Editing a minibinder against a bacterial STAS/SEC14 domain-containing protein

The target is a bacterial STAS/SEC14 domain-containing protein: MMEVIEDLPDGVVGIASKGRITKADYDKIVIPTIEGALKTHDKISVLFHLEDIEGMELSAMWEDTAFGLKHWSDFKRLALVSDVEWVSGMTAFFGWMIPAEVKTFKEKDVAAAREWVCTGH

The starting design is a 71-residue minibinder: SLEDELEERRKELLDAVVGANEYIIEVYLENMGDDELSEEEVEEQGDEFLEEAEEIIDDIIEEEAEEALAQ

A model of the two together, with the target as the first chain:
């Protein structure tokens, strides 16, 4: 289940997710939200709040990677908030694949993540 | 040269995508635990992803070349 996070500055997109992440969630929420913001901004920053993630479809993982690559120069900062350890490992691969600044934060540090991702907006 | 820079960038992106694919499969098998897909299905879908990713990378490199030449 995914939903858009409100109260972020122009040029910053927030997405909150819980439970199992599916390709359908990605197609219906993540992609339209990010591409929508890119219609009015050359670069955007994104906050992903991944709360209580129980899993992710393999096709969603690959689509996330392909989508990030497709927009590889369109991101300024990417903040991922999760206590799930495999999220941090995946962030390492994304962090050197694209020029954006990528950081992972623990759930307790969500306020710091929000501040960091909004810096310069 | 521009041509050399673009080819090196293409190779870097391809290498990164191959590494990401390997890591994604490892994370899926170790942390999701659920065998919705067989190992053969995982490998086949990974190969499809790599084909798609290579096409995206080629489009990126072509677009950057066009932008550089237009400047």
């Amino acid at each position: 289940m995914m939903e858009v996070i409100e109260d972020l500055p122009d040029g910053v997109v927030g997405i909150a997710s819980k439970g199992r992440i599916t390709k359908a969630d990605y197609d219906k929420i993540v992609i339209p939200t990010i591409e929508g913001a890119l219609k009015t901004h050359d670069k955007i920053s994104v906050l992903f709040h991944l709360e209580d993630i129980e899993g992710m479809e393999l096709s969603a993982m690959w689509e996330d990677t392909a989508f990030g690559l497709k927009h590889w120069s369109d991101f300024k900062r990417l903040a991922l908030v999760s206590d799930v350890e495999w999220v941090s490992g995946m962030t390492a691969f994304f962090g050197w694949m694209i020029p954006a600044e990528v950081k992972t934060f623990k759930e307790k540090d969500v306020a710091a993540a929000r501040e960091w991702v909004c810096t310069g907006h | 040269s521009l041509e050399d820079e673009l080819e090196e960038r293409r190779k870097e992106l391809l290498d990164a995508v191959v590494g990401a694919n390997e890591y994604i499969i490892e994370v899926y098998l170790e942390n999701m635990g659920d065998d919705e897909l067989s190992e053969e299905e995982v490998e086949e879908q990974g190969d499809e992803f790599l084909e798609e990713a290579e096409e995206i990378i080629d489009d990126i490199i072509e677009e950057e070349a066009e932008e550089a030449l237009a400047q």

The site is mostly helical and hydrophobic. One stretch of the target supplies L58, M61, W62, T65, A66, L69 and K70, followed by W72 in a loop, and another supplies W86, G89, M90, F93, W96 and M97. The binder covers this surface with two helices joined by a loop. All structures and outcomes here are predictions from a model, so real binding may differ. Each candidate is made from the running best, initially the starting design, and compared with it.

The first candidate is A to V at position 16, in the binder's first helix, where alanine lies against target W96 and M97. The edit is predicted to be neutral and is not kept. Valine touches only M97, while binder I24 picks up target F94, so the contacts seem to shift without net benefit.

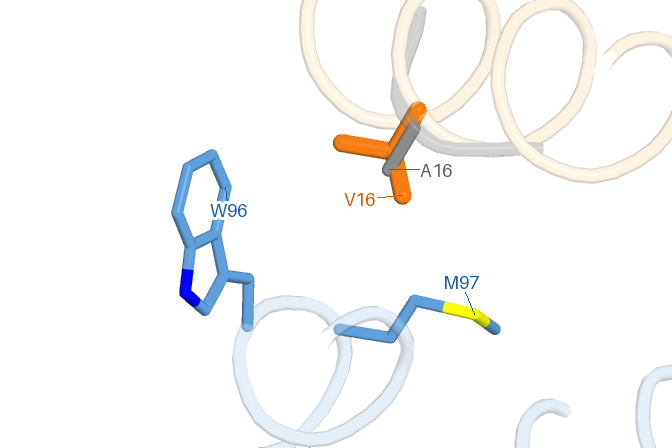
A to V at position 16 beside target W96 and M97, with the old side chain gray, the new one orange and target residues blue. The close-ups each come from a single predicted structure, whose polar contacts are dashed; the text goes by what most predictions agree on, which may be fewer bonds.

Next is I to Y at position 24, also in the first helix, where isoleucine rests on target M61 and W62. Computed binding goes up, and this becomes the running best. Tyrosine keeps M61, reaches target M90 and T65, and hydrogen bonds to T65. Binder L13 gains target M97, though some contacts elsewhere drop away. The ring probably suits the methionines while its hydroxyl satisfies a polar group in greasy surroundings.

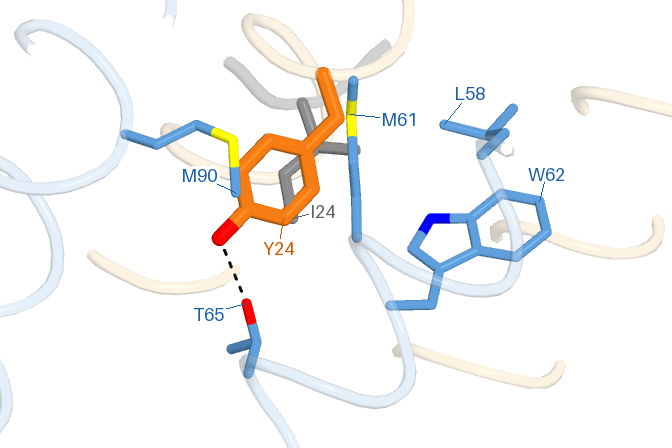
I to Y at position 24, with target L58, M61, W62, T65 and M90.

Y to F at position 24 comes together with Q to V at position 45. The tyrosine bonds to target T65, and the glutamine, in the second helix, leans on target W62. By the model, this candidate is far less likely to bind, and it cannot be placed reliably on the target. Losing the hydroxyl could be responsible, as could putting a beta-branched valine in the helix.

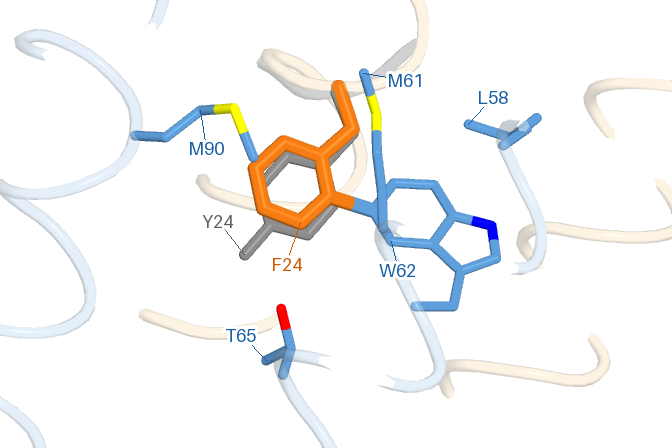
Y to F at position 24, with target L58, M61, W62, T65 and M90.

F to M at position 49 replaces a second-helix ring that sits against target W62 and T65. Computed binding falls sharply. Methionine retains only W62, and binder N21 and Q45 both lose their hold on that tryptophan. This suggests that the rigid ring organizes the whole cluster around W62 in a way a flexible chain cannot.

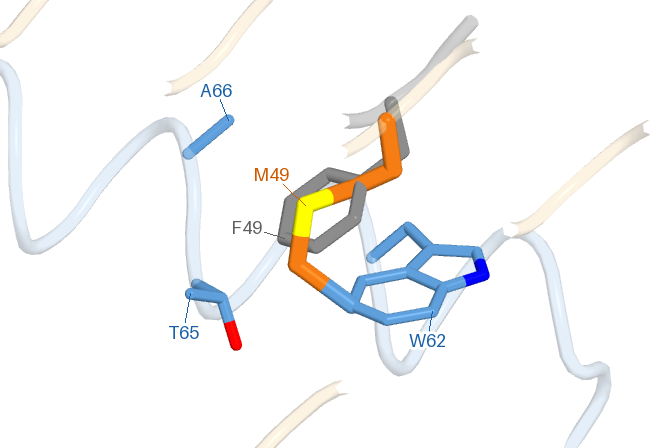
F to M at position 49, with target W62, T65 and A66.

Farther along the second helix, E to Y at position 64 changes a glutamate that touches target W72. The model sees no real difference, so the glutamate stays. Tyrosine meets the same tryptophan, and pairing the two rings apparently brings no advantage.

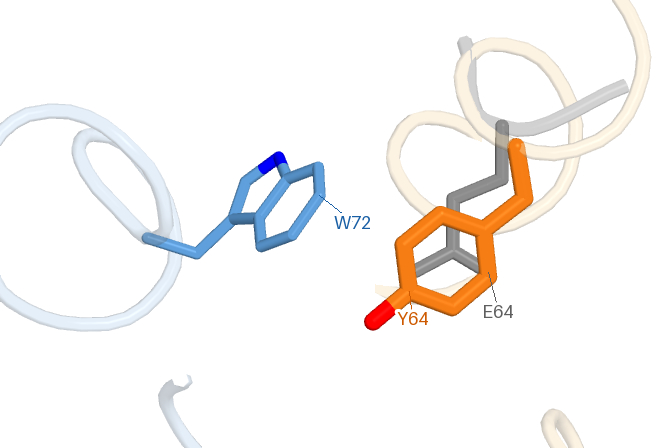
E to Y at position 64, beside target W72.

Q to A at position 45 shortens the glutamine lying along target W62. This is predicted to be deleterious. Alanine still touches W62, so the contact partners alone don't explain the drop, though the longer side chain may cover more of the indole.

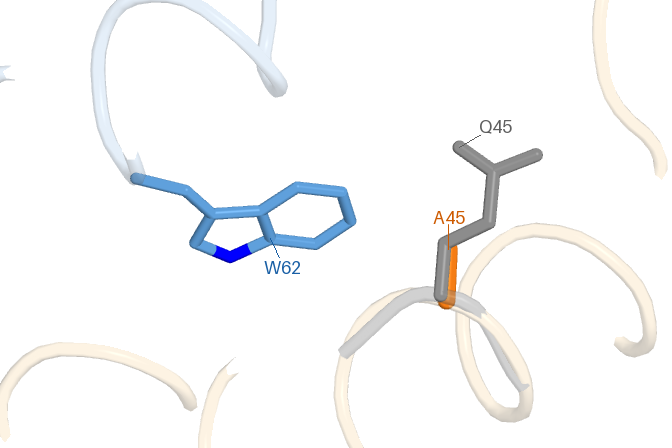
Q to A at position 45, beside target W62.

Another candidate combines L to V at position 13, where leucine meets target M97, with F to E at position 49, where the ring meets target W62 and T65. Computed binding goes far down, leaving no trustworthy bound arrangement. A carboxylate in place of a hydrophobic ring is the likelier cause, given the earlier methionine result, but the shorter residue at position 13 may contribute.

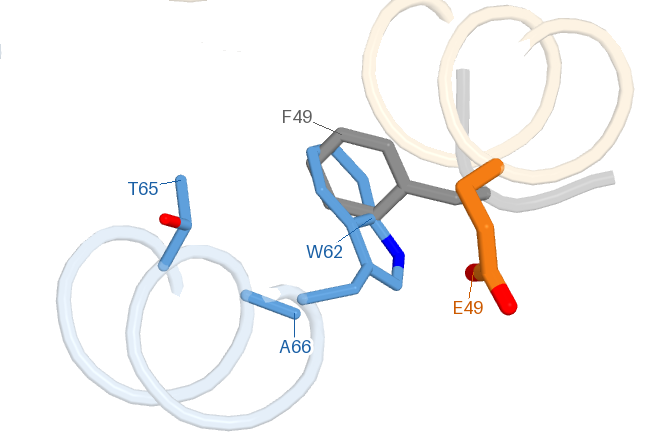
F to E at position 49, with target W62, T65 and A66.

N to V at position 31 alters the end of the first helix, where asparagine has no consistent target contact in the running best. The prediction is neutral, and the edit is dropped. Valine grazes target W86, binder Y23 gains a hydrogen bond to the W86 backbone, and binder D34 forms a salt bridge with target R20. These additions may be too exposed to count for much.

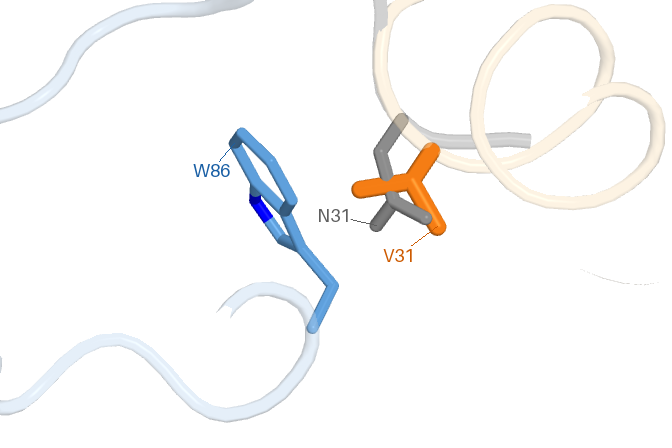
N to V at position 31, beside target W86.

Y to F at position 23 is paired with Y to I at position 24. Binder Y23 covers target G89, M90 and F93, while Y24 contacts target M61, T65 and M90. The pair is predicted to be strongly deleterious. Phenylalanine keeps the same partners, but isoleucine returns to target M61 and W62 without the T65 hydrogen bond. Binder L13 and A20 also lose target M97 and F93, respectively. The contacts point toward position 24 as the main cause.

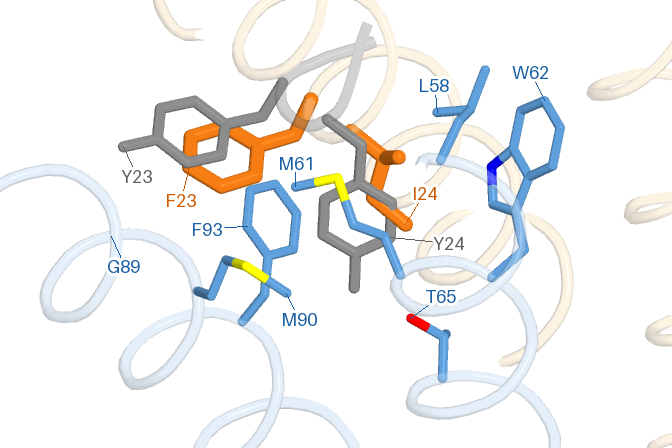
Y to I at position 24 and Y to F at position 23, with target L58, M61, W62, T65, G89, M90 and F93.

Also in the first helix, V to L at position 17 accompanies Y to Q at position 28. The valine only brushes target L69 and M97, and the tyrosine rests on target L58. The model finds this candidate less likely to bind. Leucine settles against L69, and glutamine keeps L58 while hydrogen bonding to the backbone of target M56. These apparent gains don't explain the outcome.

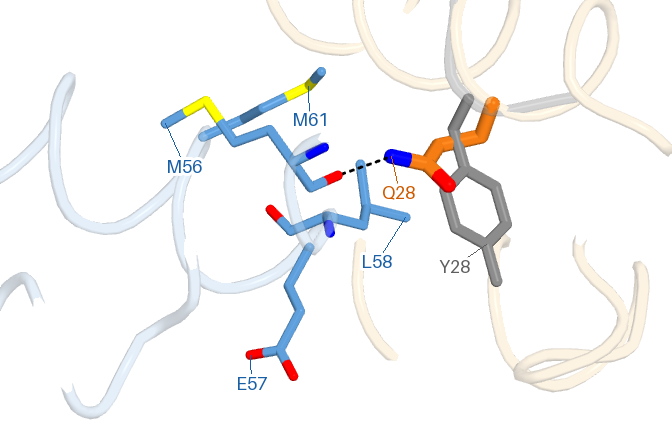
Y to Q at position 28, with target M56, E57, L58 and M61.

A to V at position 16 returns, now with E to G at position 36. At this stage the alanine touches target M97, and the glutamate, in the binder's loop, forms a salt bridge with target R20. Computed binding rises, and both edits join Y24 in the running best. Valine reaches target W96 as well as M97, while glycine makes no lasting contact. Valine may fill the space better in this background, or glycine may let the loop turn more easily. Valine alone was neutral earlier, so neither edit can take sole credit.

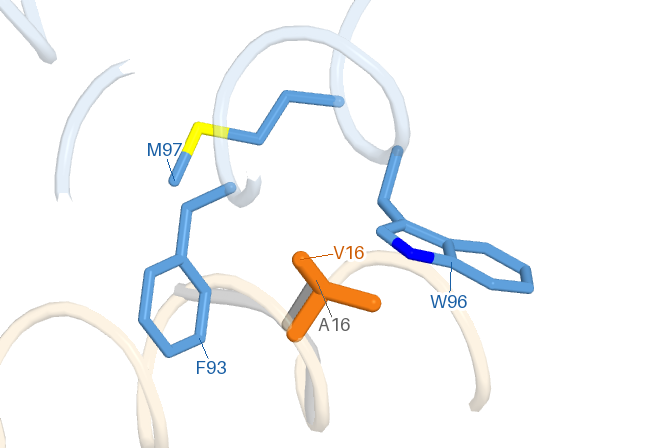
A to V at position 16, with target F93, W96 and M97.

R to Q at position 9 and N to L at position 21 both fall in the first helix. The arginine skims target W72, and the asparagine hydrogen bonds to target W62. Binding becomes much less likely, by the model. Glutamine skims W72 as before, and leucine makes only nonpolar contact with W62. Binder Y24 and I25 gain that tryptophan, but Q45 loses it and V17 loses target M97. The missing hydrogen bond is a plausible cause, although it is not tested alone.

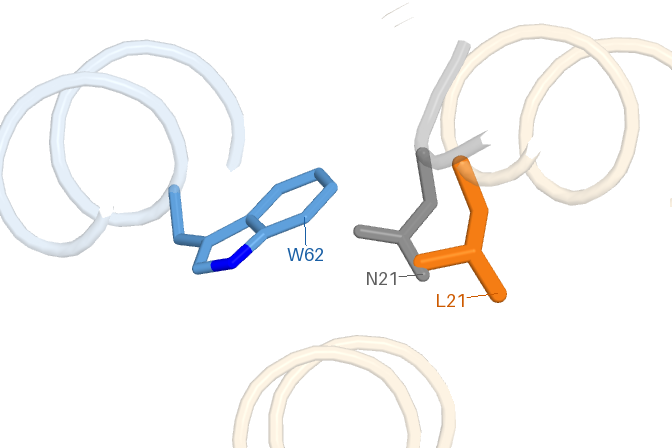
N to L at position 21, beside target W62.

A to V at position 20 comes with V to A at position 27, first-helix residues that touch target F93 and W86, respectively. Computed binding drops steeply. The new valine still meets F93, the new alanine hardly reaches W86, and binder V17 loses target M97. Crowding at position 20, a gap at position 27, or both could unsettle the helix.

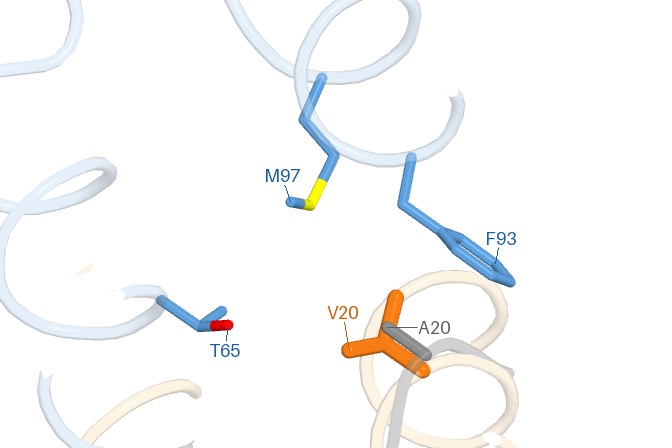
A to V at position 20, with target T65, F93 and M97.

A to S at position 53 adds a hydroxyl to a second-helix residue in faint contact with target L69. Computed binding holds steady, and alanine is retained. Serine touches L69 just as lightly, so either small residue seems to fit.

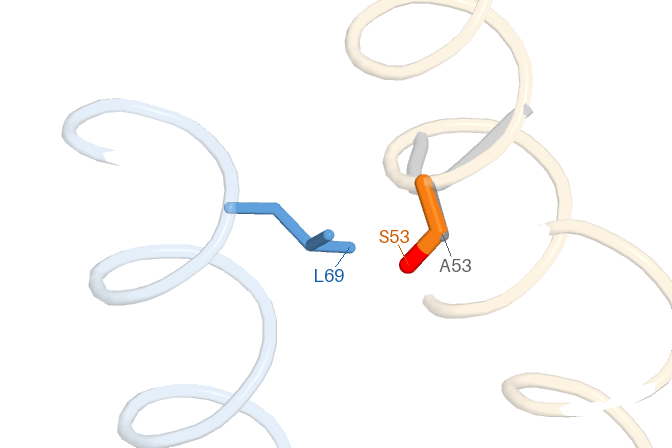
A to S at position 53, beside target L69.

F to L at position 49 puts a branched aliphatic side chain where the ring meets target W62 and T65. The predicted effect is severely deleterious, and the model finds no dependable way to seat the binder. Together with the methionine result, this implies that hydrophobicity is not enough here and that the ring's size or flat shape matters.

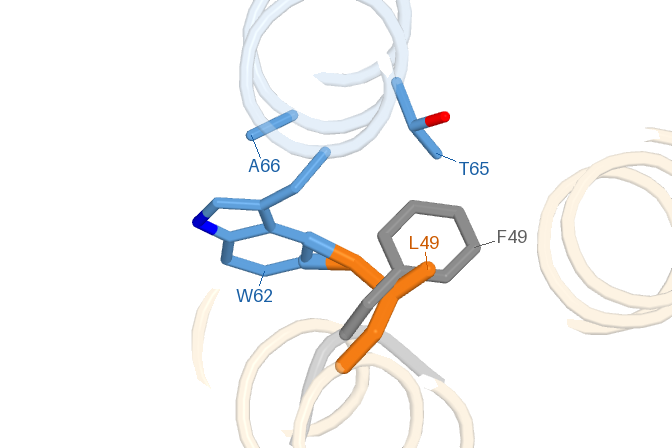
F to L at position 49, with target W62, T65 and A66.

V to F at position 16 enlarges the residue touching target W96 and M97. This candidate is much less likely to bind, according to the model. Phenylalanine keeps both partners and adds target F93, but neighboring binder V17 loses M97. Since alanine and valine are both accommodated, the ring is probably too bulky for the helix to sit closely.

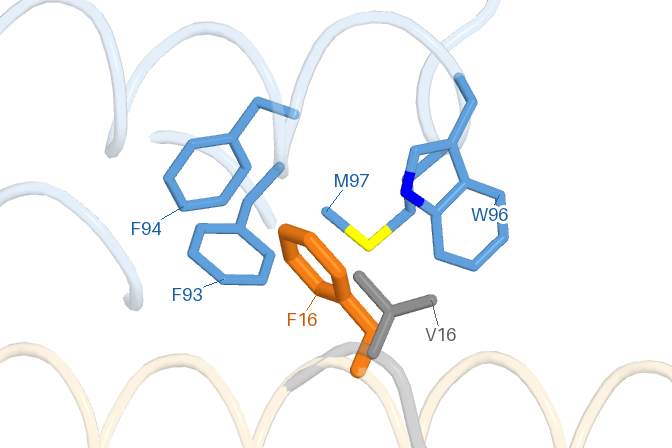
V to F at position 16, with target F93, F94, W96 and M97.

Y to F at position 23 now appears alone, removing the hydroxyl from the ring over target G89, M90 and F93. It is predicted to be neutral, and tyrosine stays. Phenylalanine keeps those contacts and adds target W86. The hydroxyl looks dispensable, which supports blaming position 24 for the earlier loss when both tyrosines changed.

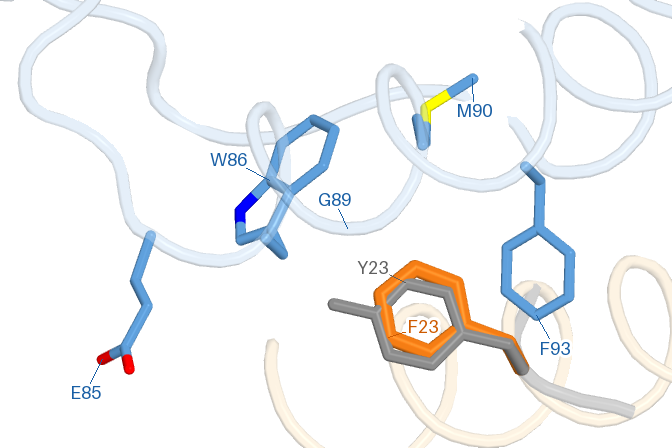
Y to F at position 23, with target E85, W86, G89, M90 and F93.

E to L at position 64 revisits the glutamate beside target W72. The edit is predicted to be beneficial and enters the running best. Leucine touches the same tryptophan, so the gain involves no new partner. As tyrosine was neutral, a compact nonpolar side chain that favors helix may suit this spot better than either a charge or a large ring.

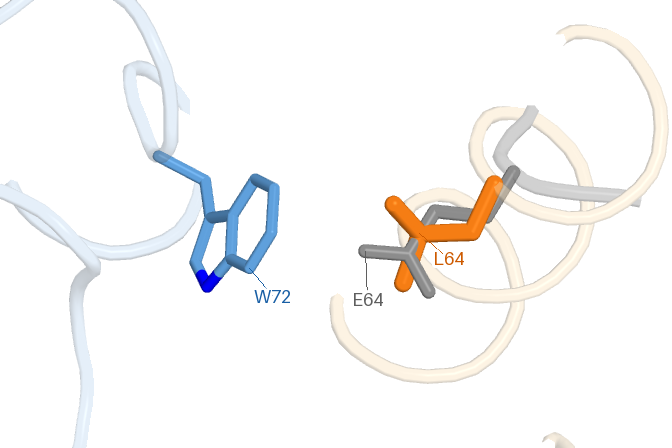
E to L at position 64, beside target W72.

Y to E at position 23 is combined with D to E at position 35. The tyrosine now lies on target W86, G89 and F93. The aspartate, in the loop, forms a salt bridge with target R20, hydrogen bonds to the backbone of target L58 and sits against the like-charged target E57. Computed binding goes down by a large margin. Binder E23 keeps only F93, E35 holds E57 and L58 but loses the salt bridge, and binder I56 loses target K70. A charge on the hydrophobic patch is probably costly, and the longer loop side chain may add to the loss.

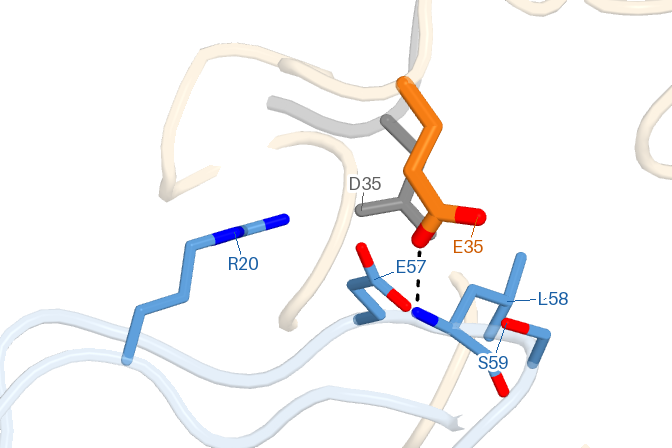
D to E at position 35, with target R20, E57, L58 and S59.

The overall best carries A to V at position 16, I to Y at position 24, E to G at position 36 and E to L at position 64. By the model it is far more likely to bind than the starting design, and its interface is predicted with confidence.

Its sequence is: SLEDELEERRKELLDVVVGANEYYIEVYLENMGDDGLSEEEVEEQGDEFLEEAEEIIDDIIEELAEEALAQ

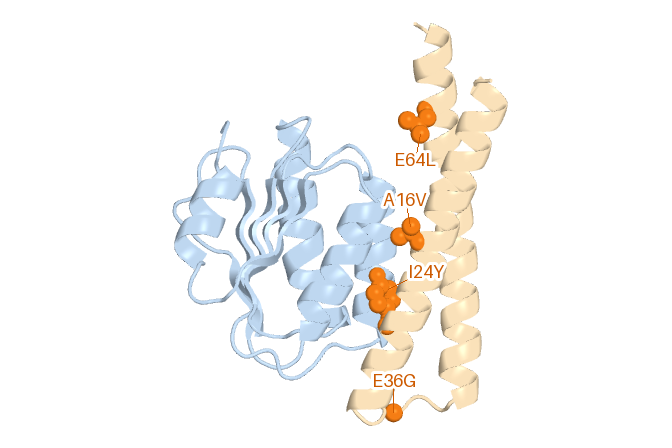
The whole final complex, with the target pale blue, the binder pale orange and side chains that differ from the start as orange spheres.

For this target, the predictions favor a closely fitted hydrophobic face with a few well-placed polar groups. At its center are binder Y24, lying against target M61 and M90 and bonding to T65, and binder F49, against target W62 and T65. That tryptophan also appears to prefer glutamine over alanine at binder position 45 and, on less direct evidence, a hydrogen-bonding asparagine at position 21.

Around this center, the model favors an aromatic ring at binder position 23, with or without a hydroxyl, a small nonpolar residue at position 16 facing target W96 and M97, and leucine at position 64 against target W72. Paired edits suggest keeping binder A20, V27 and Y28, along with D35 near target R20 and glycine at position 36. The predictions argue against bulk at position 16, a nonaromatic residue at position 49 and, probably, charges in place of the interface rings. Extra contacts alone are a poor guide, since several candidates gain them while computed binding stays level or falls.